Point mutations in a nanobody designed against TsaE

The target is the tRNA threonylcarbamoyladenosine biosynthesis protein TsaE from Bacteroidota: MITIELQTIAAIEDVARQIISATKGKNIICFYGTMGAGKTTLIRAICKVLGVADVVTSPTFALVNEYTSANGTPIYHFDFYRIKRINEVYDFGYEEYFYNPDALCLVEWPELIEQILPIDGVTNIHINVNTDGSRTLQISA

The starting binder is a 115-residue nanobody (VHH): EVQLVESGGGLVQTGDSLRLSCAASGSDIDLREMAWFRQAPGKQRELVARVLPGGYTDYADFAKVRFTISRDTAKQTVYLQMSSLRPEDTAVYYCAVAQGGEGYWGQGTQVTVSS

Backbone model:
Amino acid sequence: MITIELQTIAAIEDVARQIISATKGKNIICFYGTMGAGKTTLIRAICKVLGVADVVTSPTFALVNEYTSANGTPIYHFDFYRIKRINEVYDFGYEEYFYNPDALCLVEWPELIEQILPIDGVTNIHINVNTDGSRTLQISA
Amino acid sequence: EVQLVESGGGLVQTGDSLRLSCAASGSDIDLREMAWFRQAPGKQRELVARVLPGGYTDYADFAKVRFTISRDTAKQTVYLQMSSLRPEDTAVYYCAVAQGGEGYWGQGTQVTVSS
């Protein structure tokens, strides 16, 4: 369990670097937090630190957007907010992403697909919004 | 609520076969990844075999020929059939399931392979 404080948005890239270091060797990062907690903003910062040139946005029609880091690592950004049935995830073929050790999966709304998350290789990040608007991130693997 | 109970371990000789069982409760084994891991003294826990939702299986290189993972939905039990056992297979074998973004583990069953 690692705790990181994000006092202002200005520190978000430093927080992203800490997350990348803390999750080395793990291929899936699950982001838990309420709507508006900053999940996509944090994911965007992580991708920026990893050298993704594209504008990172949450997927709209597909379950996943695909990017490449500066080092050539595949990065898959998932948002499960809109799934209605878990079979959509099976039909999608999620296992080619989640069981790819050479890729990084960044997952929003993992609570909607908990039953298909792997036993290992998963880091969980809980983003808590404090009363002053800062965030506390709890990182566990 | 998730409980995993391994059984079937023991002392065997090189070349023997052994079947490990993992009785699961509080989780539907058809809908989740179920896996066997092992940990030898002084070594890191390593994957032996897994079965995914939808029935796909995956094995560590050392296990691909000699070990088979299977499940019995009616008994909610996962098996690891081990054949041609070697002293290097000596370890505590753990059953595991993923639930709630977390891995849940049994207490393990000891397998000891004498030369």

The site on the target includes helical residues Tyr90, Tyr94, Glu95, Tyr99, Glu114, Gln115 and Ile116, a loop from Leu117 to Asp120, and strand residues Val122 and Asn124. Numbering is sequential along each chain and follows no antibody scheme. All structures and binding effects here are computed, not measured experimentally. Each trial mutates the binder and compares it with the reference, the best design so far.

Trial 1 makes Arg32→His in CDR1, where the arginine packs against target Gln115. Predicted binding is greatly reduced. The variant has no reliable binding pose, possibly because histidine lacks arginine's reach and is mostly uncharged.

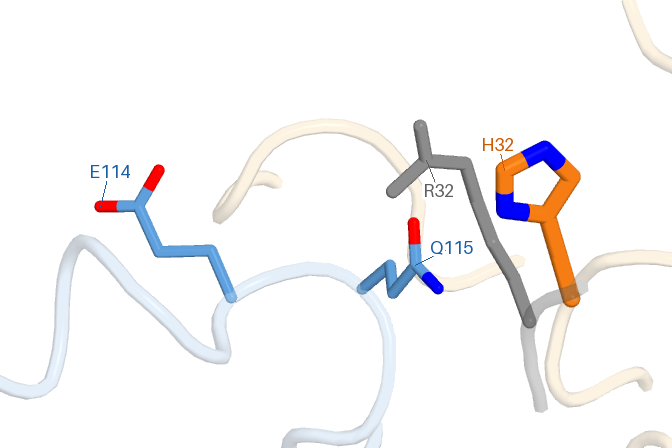
Arg32→His near target Glu114 and Gln115, with the old side chain in gray, the new one in orange and target residues in blue. Throughout, dashed lines are the polar contacts of just the one model drawn; the text follows the consensus of the predictions, so the two can differ.

Trial 2 tests Arg32→Tyr at the same contact with target Gln115. The modelled interface deteriorates sharply, and again no pose is dependable. With both ring-shaped replacements faring poorly, the position appears to need a long, flexible, positive side chain.

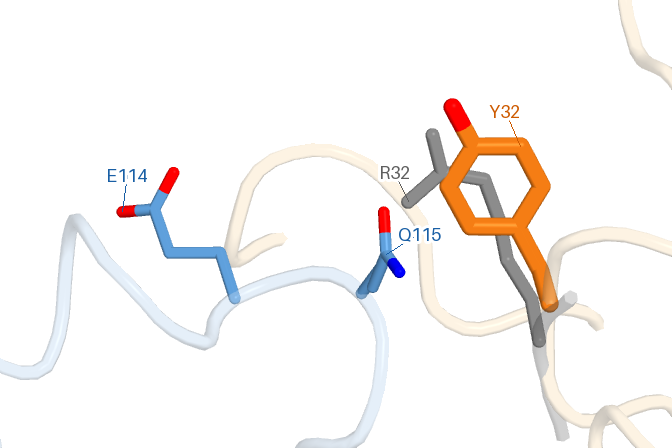
Arg32→Tyr beside target Glu114 and Gln115.

In trial 3, Gly101→Lys alters a CDR3 residue whose backbone hydrogen bonds to target Asn124. Predicted binding is reduced, and the binder cannot be placed with confidence. A side chain here may crowd the target or disfavor a loop shape that glycine allows.

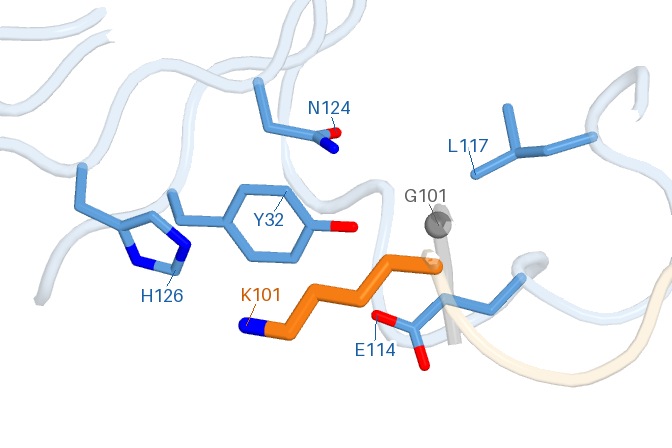
Gly101→Lys with target Tyr32, Glu114, Leu117, Asn124 and His126.

Trial 4 introduces Tyr56→Leu in CDR2, where the tyrosine has no consistent target contact. Predicted binding is essentially unchanged, so the reference stays. Leu56 and binder Leu52 now lie against target Glu95, while the Gly101 bond to target Asn124 disappears. These changes may offset one another, or each may matter little.

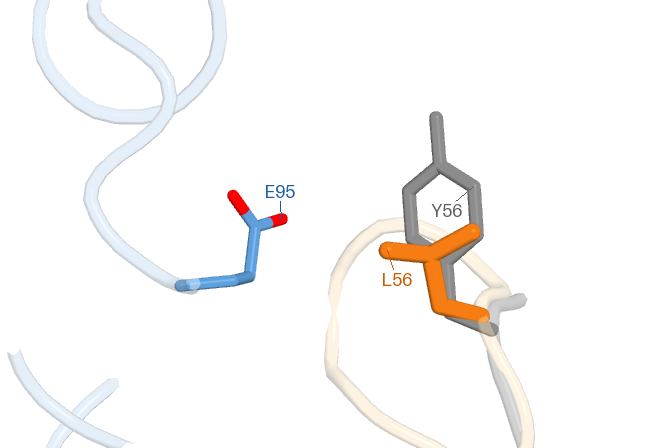
Tyr56→Leu next to target Glu95.

Trial 5, Gly101→Tyr, returns to the glycine that bonds to target Asn124. The result is a large reduction in predicted binding, with no trustworthy pose. Since trial 4 loses that bond without evident cost, the likelier problem for both lysine and tyrosine is added bulk or restricted backbone freedom.

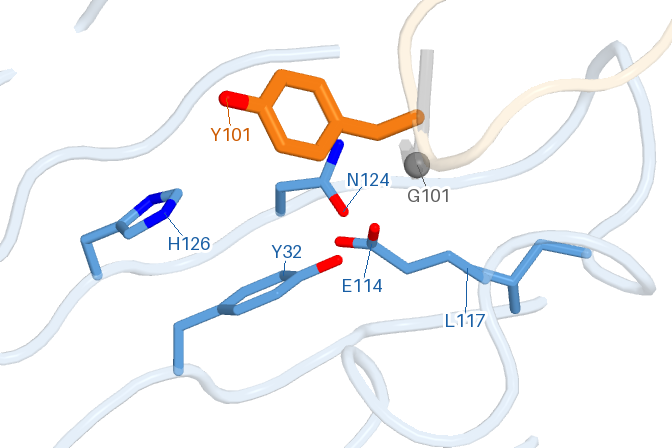
Gly101→Tyr among target Tyr32, Glu114, Leu117, Asn124 and His126.

Trial 6 makes Glu33→Ile in CDR1. The glutamate hydrogen bonds to target Tyr99 and the backbone of Ile119, and packs against Tyr99, Pro118 and Ile119. The modelled interface deteriorates severely, leaving no well-defined pose. An isoleucine side chain cannot form hydrogen bonds, and its hydrophobic surface is apparently no substitute.

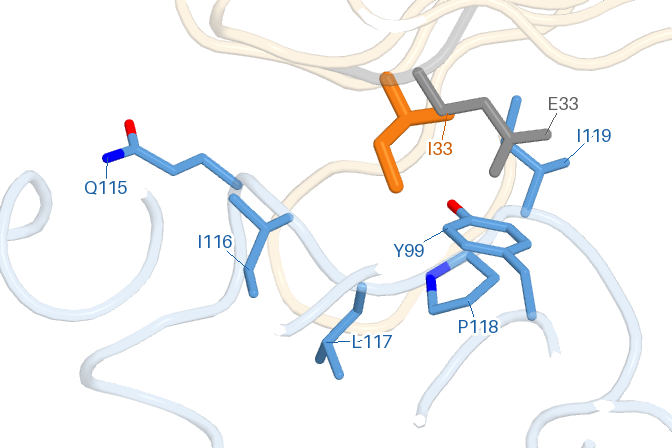
Glu33→Ile with target Tyr99 and the stretch from Gln115 to Ile119.

Trial 7 tests Leu31→Phe at a CDR1 position that only grazes target Tyr90 and Gln115. Predicted binding is about the same, and the mutation is not kept. Phenylalanine makes the same marginal contacts, so the larger side chain seems to find nothing more to grip. In CDR3, Gly103 gains a backbone-to-backbone hydrogen bond with target Ile119, while Gly101 loses its bond to Asn124.

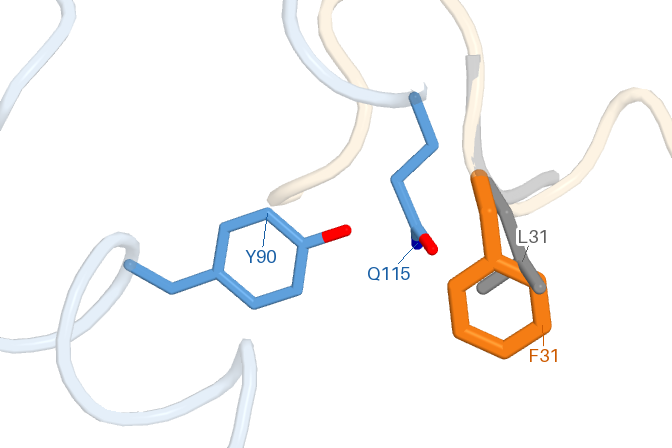
Leu31→Phe near target Tyr90 and Gln115.

Trial 8, Leu31→Thr, replaces the same leucine at the fringe of target Tyr90 and Gln115. The modelled interface improves, and this variant becomes the reference. Thr31 merely brushes Gln115, and the gains arise elsewhere. Binder Arg32 forms a salt bridge with target Glu114, the Gly100 backbone hydrogen bonds to that same glutamate, and Gly103 bonds backbone to backbone with target Ile119. A smaller, polar residue may let the neighboring loops settle more favorably. The Gly103 bond also appears with phenylalanine, so the Glu114 contacts are the more plausible source of the gain.

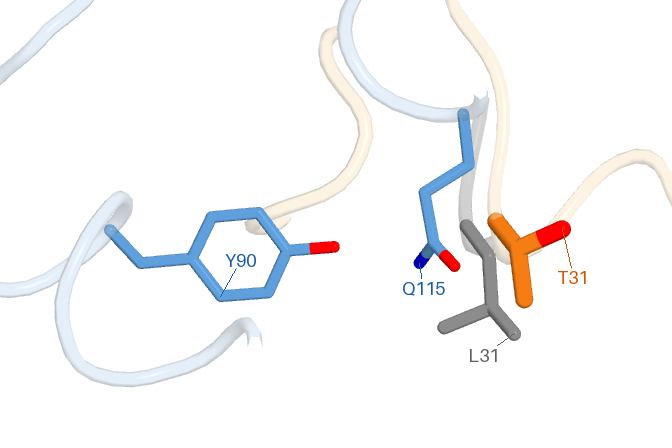
Leu31→Thr near target Tyr90 and Gln115.

Trial 9 repeats Arg32→His on the new reference, where the arginine both pairs with target Glu114 and rests on Gln115. Predicted binding is strongly reduced, and no credible pose emerges. Short and largely neutral, histidine is probably unable to maintain the salt bridge.

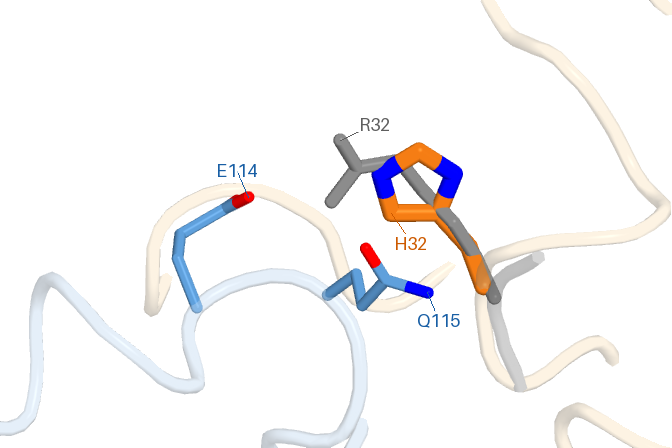
Arg32→His, laid onto the earlier design's pose, with target Glu114 and Gln115.

In trial 10, Arg50→Gly removes a CDR2 side chain that packs against target Tyr99. The modelled interface deteriorates markedly, and the binder's placement becomes uncertain. Arginine's long chain and flat guanidinium group suit an aromatic partner. Glycine likely leaves a gap and may also loosen the binder's own structure.

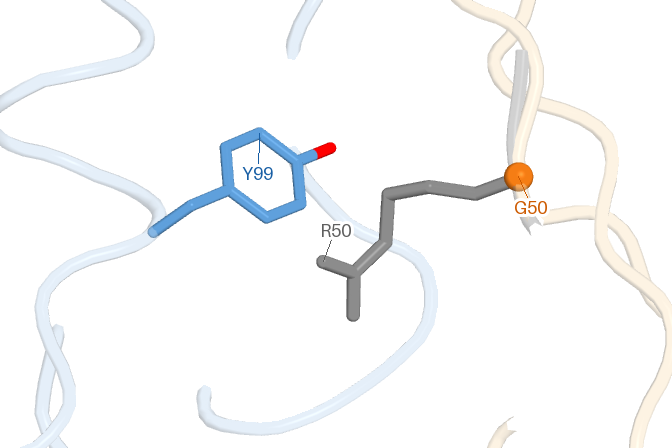
Arg50→Gly, laid onto the earlier design's pose, with target Tyr99.

Trial 11 applies Glu33→Ile to the Thr31 reference, whose glutamate still packs against and hydrogen bonds to target Tyr99 and Ile119. Predicted binding is greatly reduced, once more without a reliable pose. The added contacts with target Glu114 apparently cannot make up for losing this polar anchor.

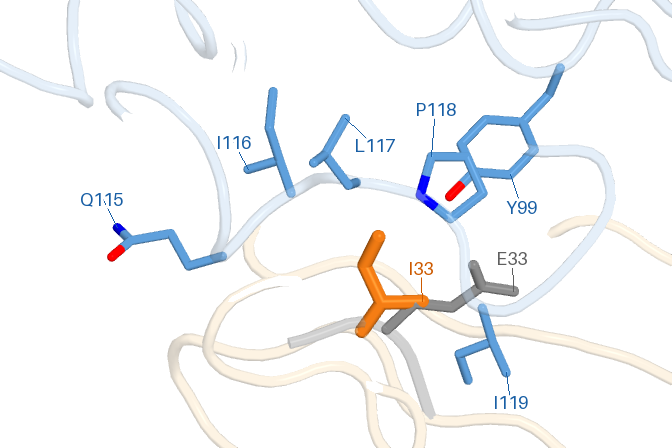
Glu33→Ile facing target Tyr99 and residues Gln115 to Ile119.

Trial 12 introduces Met34→Val in CDR1, where the methionine has only glancing contact with target Ile119. Predicted binding is improved, and Val34 joins Thr31 in the reference. Valine's contact with Ile119 is equally slight, so the contacts do not explain the gain. An effect on the binder's internal packing is possible.

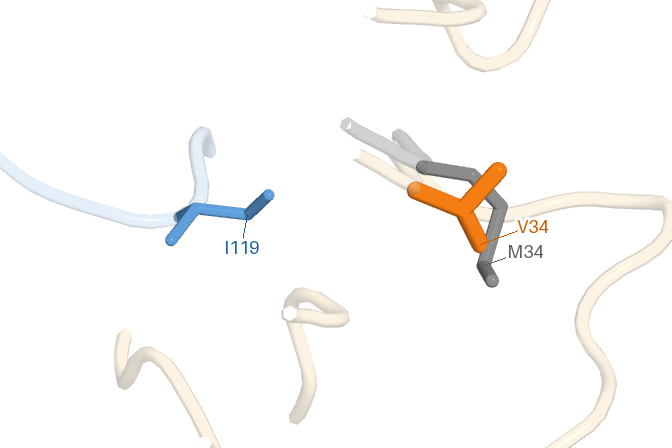
Met34→Val near target Ile119.

Trial 13 makes Leu52→Ile in CDR2, where the leucine now packs against target Glu95 and Tyr99. The modelled interface improves, and the mutation is carried forward. Ile52 keeps only the Tyr99 contact, while neighboring Pro53 gives up its packing on target Tyr90 and gains a backbone hydrogen bond to Tyr94. Branching closer to the backbone may shift the loop enough to permit this bond while keeping a hydrophobic surface on Tyr99.

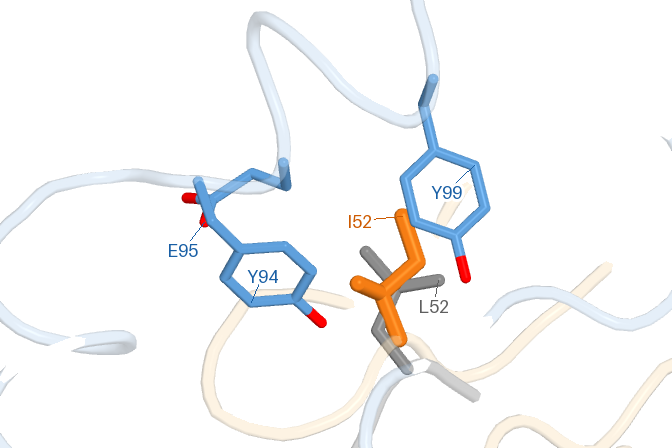
Leu52→Ile with target Tyr94, Glu95 and Tyr99.

Trial 14 tests Gln99→His in CDR3, where the glutamine makes only light contact with target Glu114. Predicted binding is effectively unchanged, and the reference keeps glutamine. Histidine is just as loosely engaged with Glu114, suggesting that neither side chain contributes much.

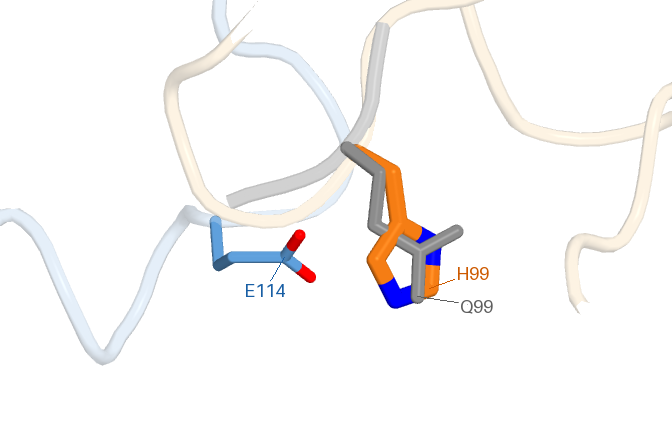
Gln99→His beside target Glu114.

In trial 15, Glu33→Met replaces the glutamate that hydrogen bonds to target Tyr99 and the Ile119 backbone and packs against both residues. The modelled interface deteriorates sharply, and no convincing pose remains. Methionine is unbranched and flexible like glutamate, yet fares poorly as isoleucine does. This points to the missing carboxylate, more than shape, as the cause.

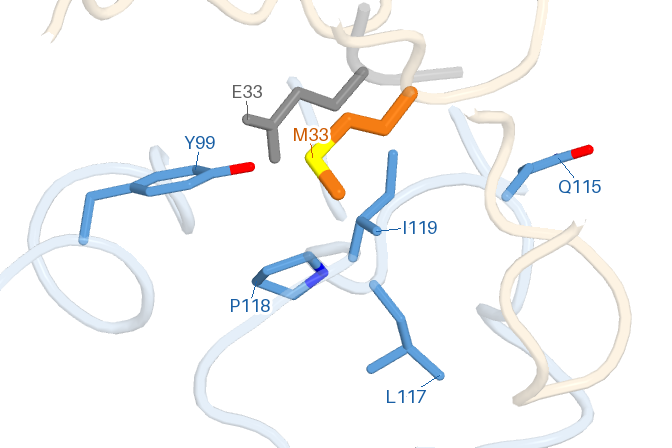
Glu33→Met with target Tyr99, Gln115, Leu117, Pro118 and Ile119.

The best design overall carries Leu31→Thr/Met34→Val/Leu52→Ile. Its predicted binding is greatly improved over the start, and its interface is modelled with confidence. Its sequence is: EVQLVESGGGLVQTGDSLRLSCAASGSDIDTREVAWFRQAPGKQRELVARVIPGGYTDYADFAKVRFTISRDTAKQTVYLQMSSLRPEDTAVYYCAVAQGGEGYWGQGTQVTVSS

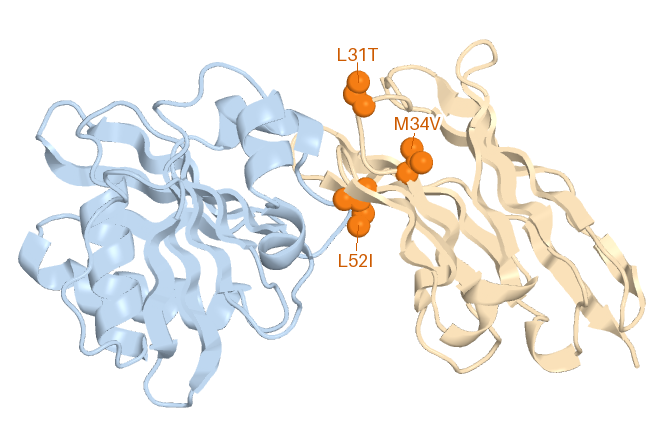
The whole final complex, with the target in pale blue, the binder in pale orange and side chains that differ from the start as orange spheres.

The predictions favor a binder anchored on target Tyr99, Ile119 and Glu114. Binder position 33 calls for a carboxylate that hydrogen bonds to Tyr99 and the Ile119 backbone. Position 32 calls for a long, positive side chain that pairs with Glu114 and lies against Gln115. Tyr99 is further covered by binder Arg50 and a hydrophobic residue at 52, preferably isoleucine. Binder Ala96, Ala98 and Trp105 pack around Ile119, and the backbones of Pro53, Gly100 and Gly103 bond to target Tyr94, Glu114 and Ile119 respectively, although none of these binder residues is tested by mutation.

At the margins, the models prefer the smaller threonine at binder position 31 and valine at 34, and tolerate leucine at 56 and histidine at 99. They argue against rings at 32, hydrophobic replacements at 33, removal of the side chain at 50, and large residues in place of Gly101.